The surface this nanobody covered was a patch of strands and loops on a bacterial DUF7352 domain-containing protein, rich in isoleucine and proline and dotted with polar side chains. All structures and binding effects here were computed, and none was checked by experiment.

The target: MRTIYKYPIPIEGAFEIELPTGAMILSFQSQNGVPCIWAMVDTGFVEEERSFRLFGTGHPIGNIPKGVSLHYIGTMQQSQIPPLVWHLFEEAKK

The starting nanobody: QVQLVESGGGLVQAGGSLRLSCAASGFDSRYGIMAWYRQAPGKEREWVAAIVGGIDLTRYADSVKGRFTISRDNAKNTVYLQMNSLKPEDTAVYYCNVLLWGLGRPAYNYWGQGTQVTVSA

Folding the sequences together gives this model.
Amino acid sequence: MRTIYKYPIPIEGAFEIELPTGAMILSFQSQNGVPCIWAMVDTGFVEEERSFRLFGTGHPIGNIPKGVSLHYIGTMQQSQIPPLVWHLFEEAKK
Amino acid sequence: QVQLVESGGGLVQAGGSLRLSCAASGFDSRYGIMAWYRQAPGKEREWVAAIVGGIDLTRYADSVKGRFTISRDNAKNTVYLQMNSLKPEDTAVYYCNVLLWGLGRPAYNYWGQGTQVTVSA
């Protein structure tokens, strides 16, 4: 069945999420203060590990291995006070 | 059960230093943001500093930048506030805070009991 699932995320510089094969990341937004991604999925497909990187505004972007690219997903305002804004990327091998 | 316990407050002369500690338990810190707030008598609670340990990110209110440092010991699940060059205007009850979410839950703020800091002229 093709549908859209929501996945709350941790606030970590790098993390993984199990998603059905071929899942399409649609957006990165806050829902009731919870940072989430939404993905279009086929629920009958096997799950695979997808890798992500999360940065705050002004945070240095370092330690990207050769042969890895970052694909921008979105920007989410966590709060104004404290002033926290997140930028989410997916890691992909070149 | 979420618990936040502050310690390290006290009386200090202007120009002095204090280090506050917040021992945290009962939650997965990967799903939260920790901060210090303070409240002086007759004033609203105001934000002081925040730390996001998973991405090594800190934020400070303008009034404390360069004087206060927030840090975290992940092994002890403890957050610190090093307060240097203290001024009488820093006198307040200091509160540890976590904004916490989890699977199937909206985000919610948890607060400690507070620790008194008094800075004498």

Numbering runs sequentially along each chain, with no antibody scheme. Each step altered the best nanobody so far, the template.

## Step 1

Together, Ile33Val, Val52Leu, Ile55Val and Leu103Trp were predicted to be unfavorable. In CDR1, the shorter Val33 kept the target's Leu84 but lost Gln78. In CDR2, Leu52 kept the same hydrophobic partners and Val55 added the target's Ile11, while Trp103 in CDR3 added the target's Tyr7. Those additions brought no net benefit, and no single change could be blamed.

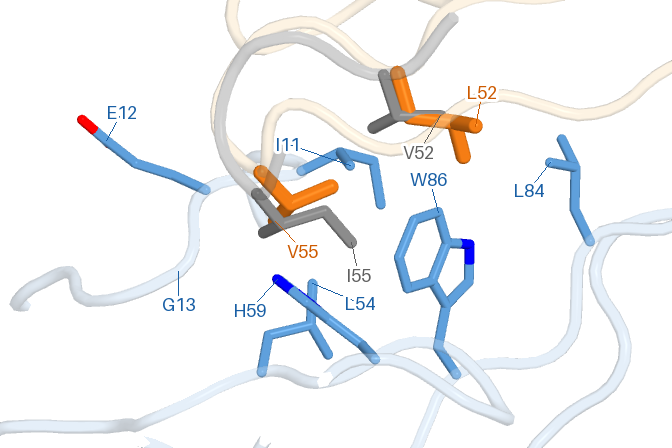
Ile55Val and Val52Leu near the target's Ile11, Leu84 and Trp86, with old side chains gray, new ones orange and target residues blue. Each close-up shows one of several predicted models, with close polar atoms joined by dashes; the discussion ignores those that don't recur across predictions.

## Step 2

Introduced into the template, Arg59Ser and Leu103Asn produced a predicted loss in binding. Arg59, in CDR2, had hydrogen-bonded to the target's backbone at Thr57 and Pro83, whereas the short serine only grazed the surface. Asn103 also gave up leucine's contact with the target's Pro8, so either change could have contributed.

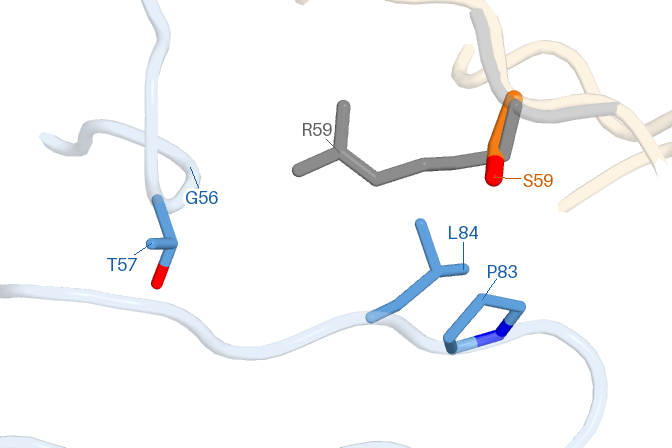
Arg59Ser beside the target's Thr57, Pro83 and Leu84.

## Step 3

Predicted binding after Leu100Thr was stronger. Neither side chain at this CDR3 position steadily touched the target, so contacts did not explain the gain. Thr100 entered the template.

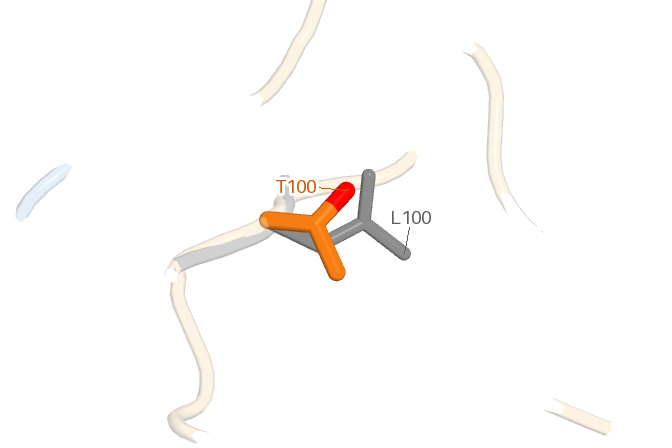
Leu100Thr, with no target residue close enough to draw.

## Step 4

The variant with Tyr31Glu, Ile33Phe, Leu57Ile and Pro106Tyr was expected to be less able to bind. Tyr31, in CDR1, had rested on the target's Ile9 and Pro10, and the charged glutamate held neither. Phe33 added the target's Pro82, Ile57 kept its partners, and Tyr106 settled against the target's Asn32. Losing the tyrosine's packing was one plausible cause among several.

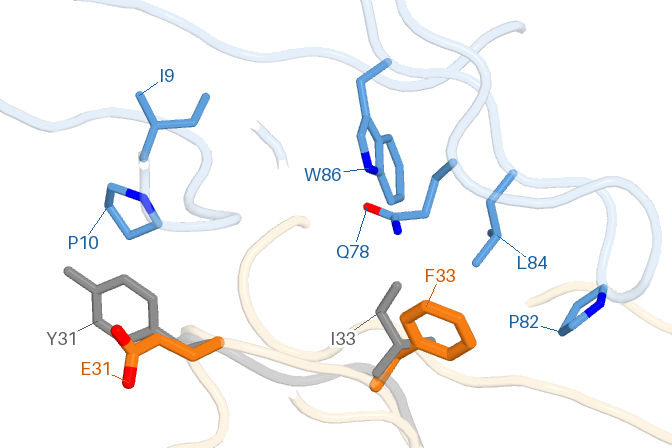
Ile33Phe and Tyr31Glu with the target's Ile9, Pro10, Gln78 and Leu84.

## Step 5

Val52Ala with Arg105Phe helped binding in the model. In CDR3, Arg105 had only brushed the target's Val34, but phenylalanine lay against Gln31, Asn32 and Val34, an uncharged patch that could suit a flat ring. The smaller Ala52 kept only the target's Trp86, and nearby Gly54 moved its backbone hydrogen bond from the target's Gly13 to Ile11. Both changes were carried forward, their shares of the gain unresolved.

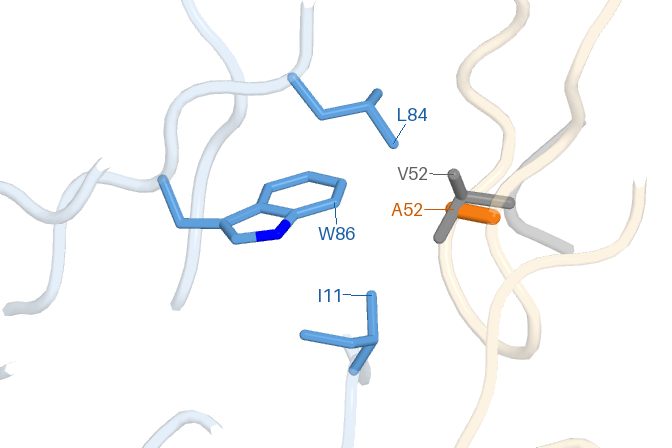
Val52Ala facing the target's Ile11, Leu84 and Trp86.

## Step 6

Leu103Gly had essentially no predicted effect. In this template Leu103 no longer held a steady target contact, and glycine made none, suggesting a dispensable side chain. The template stayed as it was.

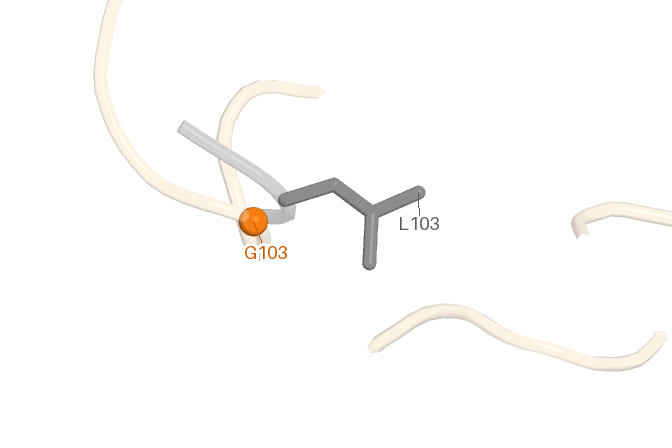
Leu103Gly, with no target residue within drawing range.

## Step 7

Introduced into the template, Asp56Gln produced no net change in computed binding. This CDR2 aspartate had only skimmed the target's His59, and glutamine found no steady partner. The negative charge apparently mattered little, and Asp56 stayed.

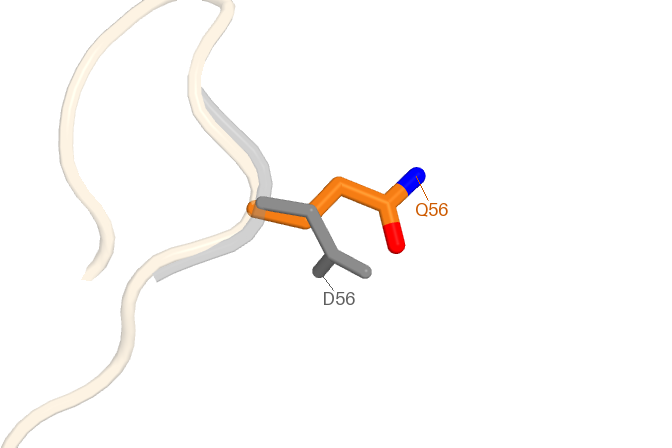
Asp56Gln, with no target residue near enough to show.

## Step 8

Predicted binding after Gly54Met and Ala107Val was weaker. Met54 kept its backbone bond and added packing on the target's Glu12, but the binder's Arg30 lost its salt bridge there. In CDR3, Val107 lost alanine's backbone hydrogen bond to the target's Asn32, and Phe105 slipped off the target's Gln31 and Asn32. Extra bulk may have displaced these closely fitted loops.

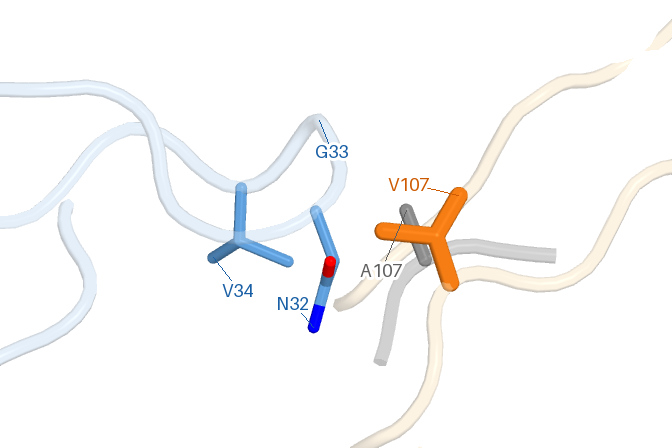
Ala107Val against the target's Asn32, Gly33 and Val34.

## Step 9

The Arg59Tyr variant was predicted to be less able to bind. Tyrosine still touched the target's Leu84, but lost the packing on Pro83 and both hydrogen bonds to the target's backbone. As with serine earlier, the likely shortfall was arginine's long, flexible reach and its several hydrogen-bond donors.

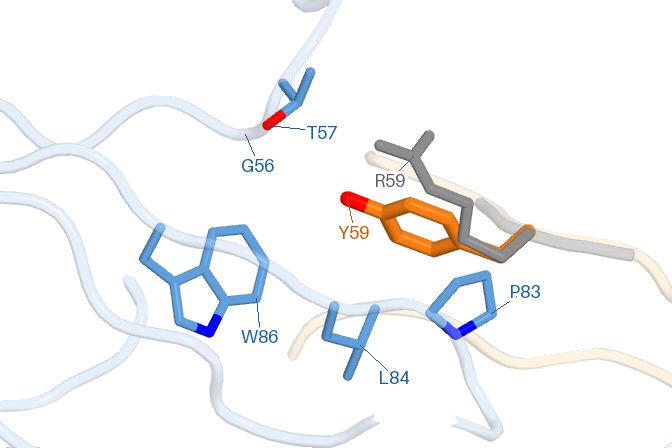
Arg59Tyr near the target's Thr57, Pro83 and Leu84.

## Step 10

Ile55Val with Leu57Phe was about neutral for modelled binding. The shorter Val55 let go of the target's Ile11 and Leu54, while the larger Phe57 added the target's Thr57 and Leu84. These CDR2 changes may have offset each other, or each may have mattered little. Neither was kept.

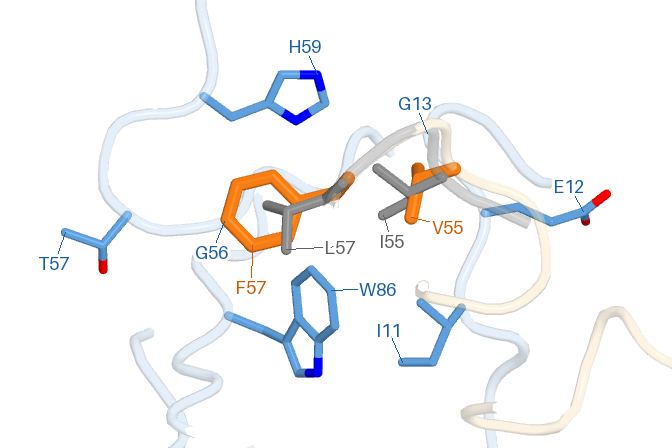
Ile55Val and Leu57Phe among the target's Ile11, Thr57, His59 and Trp86.

## Step 11

Tyr31Lys was unfavorable in the prediction. Lysine kept contact with the target's Pro10 but lost Ile9. A slender, charged side chain was probably a poor substitute for a broad ring over these nonpolar residues.

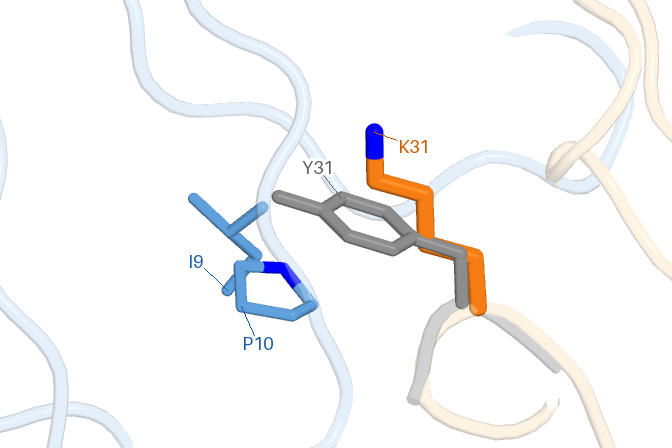
Tyr31Lys beside the target's Ile9 and Pro10.

## Step 12

Placed in the template, Arg30Lys left predicted binding about where it was. This CDR1 position lost its salt bridge to the target's Glu12, yet still packed there and kept its backbone hydrogen bond to Ile11. The salt bridge therefore seemed to contribute little. Arg30 remained.

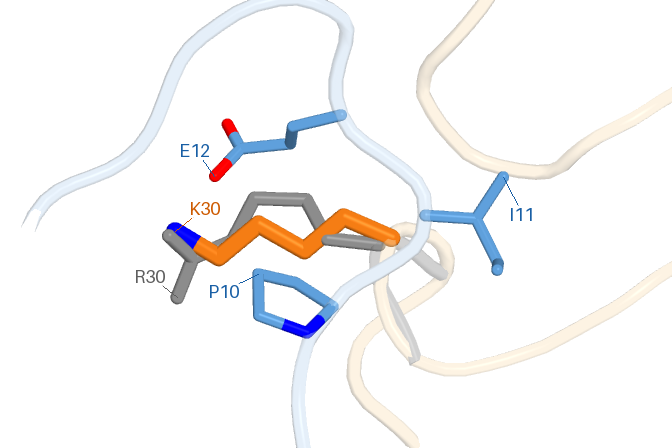
Arg30Lys alongside the target's Pro10, Ile11 and Glu12.

## Step 13

Computed binding after Ile33Lys was far weaker. Isoleucine had nestled against the target's Gln78 and Leu84, and lysine traded both for a hydrogen bond to Ser79. Across the interface, the binder's Phe105 and Pro106 also lost contact with the target's Asn32. A charge in this hydrophobic spot may have disturbed how the whole nanobody sat.

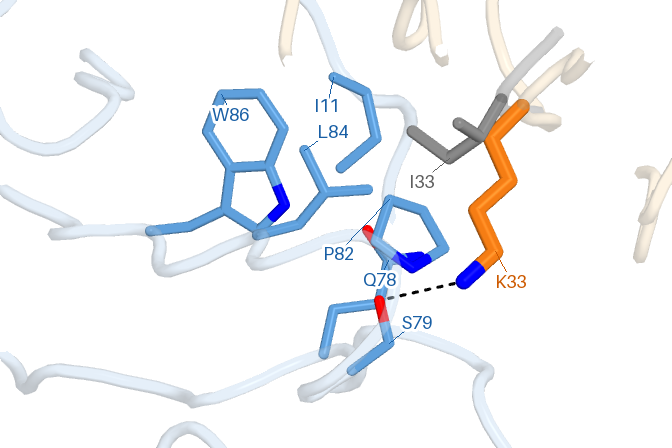
Ile33Lys near the target's Gln78, Ser79 and Leu84.

## Step 14

The Tyr31Leu variant was expected to bind less well. Like lysine, leucine touched the target's Pro10 but missed Ile9. Hydrophobic character alone thus seemed insufficient: of the side chains tried here, only tyrosine spanned both residues.

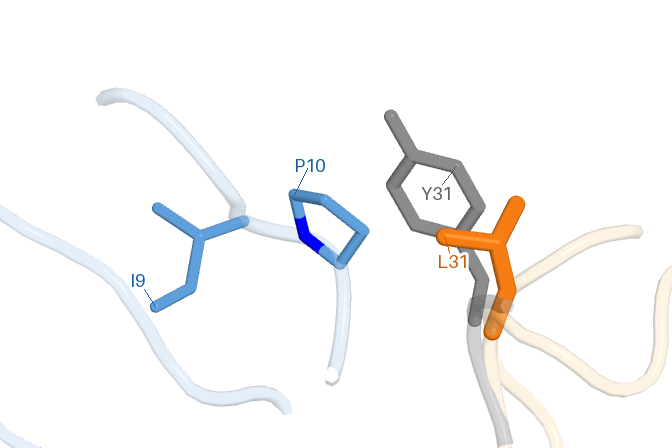
Tyr31Leu next to the target's Ile9 and Pro10.

## Step 15

Combined, Arg30Gln, Gly54Glu, Leu57Phe and Arg59Leu hurt predicted binding. Gln30 lost the salt bridge to the target's Glu12, and Glu54 put a like charge close to that same residue. Phe57 again broadened its packing, while Leu59 kept arginine's packing without its hydrogen bonds. Repulsion and those missing bonds were plausible causes, though this step could not separate them.

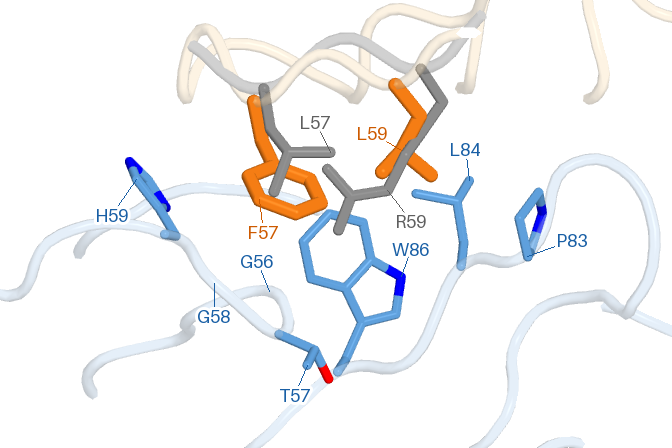
Leu57Phe and Arg59Leu by the target's Thr57, His59, Pro83 and Trp86.

## Step 16

Ser29Tyr, Gly32Ala, Thr58Pro and Tyr108Glu were together predicted to be favorable. None of these positions, spread over all three CDRs, steadily touched the target before or after. The binder even lost Arg30's salt bridge and Leu57's contact with the target's Trp86. Alanine and proline can stiffen a backbone, but the contacts left the gain unexplained. All four changes were kept.

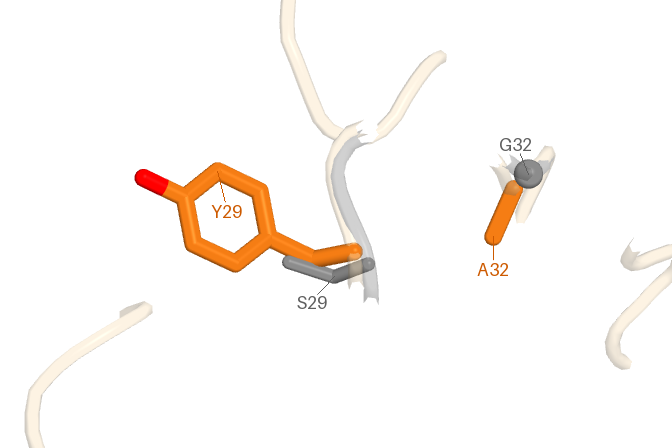
Gly32Ala and Ser29Tyr, with no target residue close enough to appear.

## The resulting design and its target

That template was the overall best, with a confidently modelled interface and far better predicted binding than the start. It carried Ser29Tyr, Gly32Ala, Val52Ala, Thr58Pro, Leu100Thr, Arg105Phe and Tyr108Glu.

Its sequence: QVQLVESGGGLVQAGGSLRLSCAASGFDYRYAIMAWYRQAPGKEREWVAAIAGGIDLPRYADSVKGRFTISRDNAKNTVYLQMNSLKPEDTAVYYCNVLTWGLGFPAENYWGQGTQVTVSA

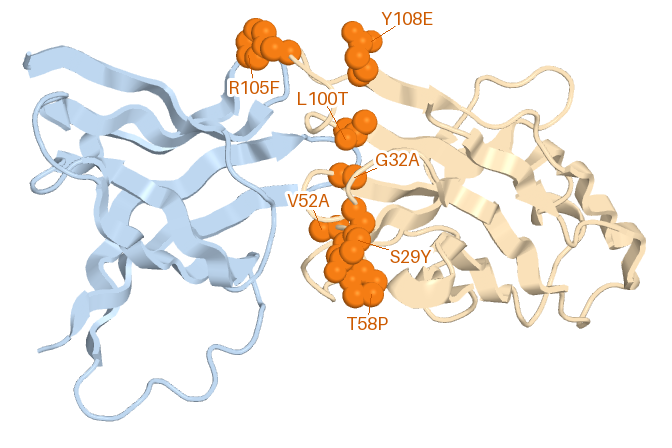
The final complex, with the target pale blue, the binder pale orange and side chains that differ from the start as orange spheres.

The predictions favored three binder side chains most clearly: the ring of Tyr31 over the target's Ile9 and Pro10, hydrophobic Ile33 against Gln78 and Leu84, and Arg59 donating hydrogen bonds to the target's backbone. They also favored small Ala52 paired with aromatic Phe105. The binder's Ile55 supplied broad packing, while Trp47 on the target's Pro82 and Pro83 and Trp101 on Ile11, Val34 and Pro35 looked like anchors, although neither tryptophan was varied.

Binder positions 30, 56 and 103 tolerated some substitution, and several retained changes lay outside the contact surface. The predictions argued against lysine at binder position 33 and against replacing Tyr31 or Arg59. More tentatively, since these changes came in groups, they favored keeping positions 54 and 107 small, with their backbone hydrogen bonds intact, and keeping negative charge away from the target's Glu12.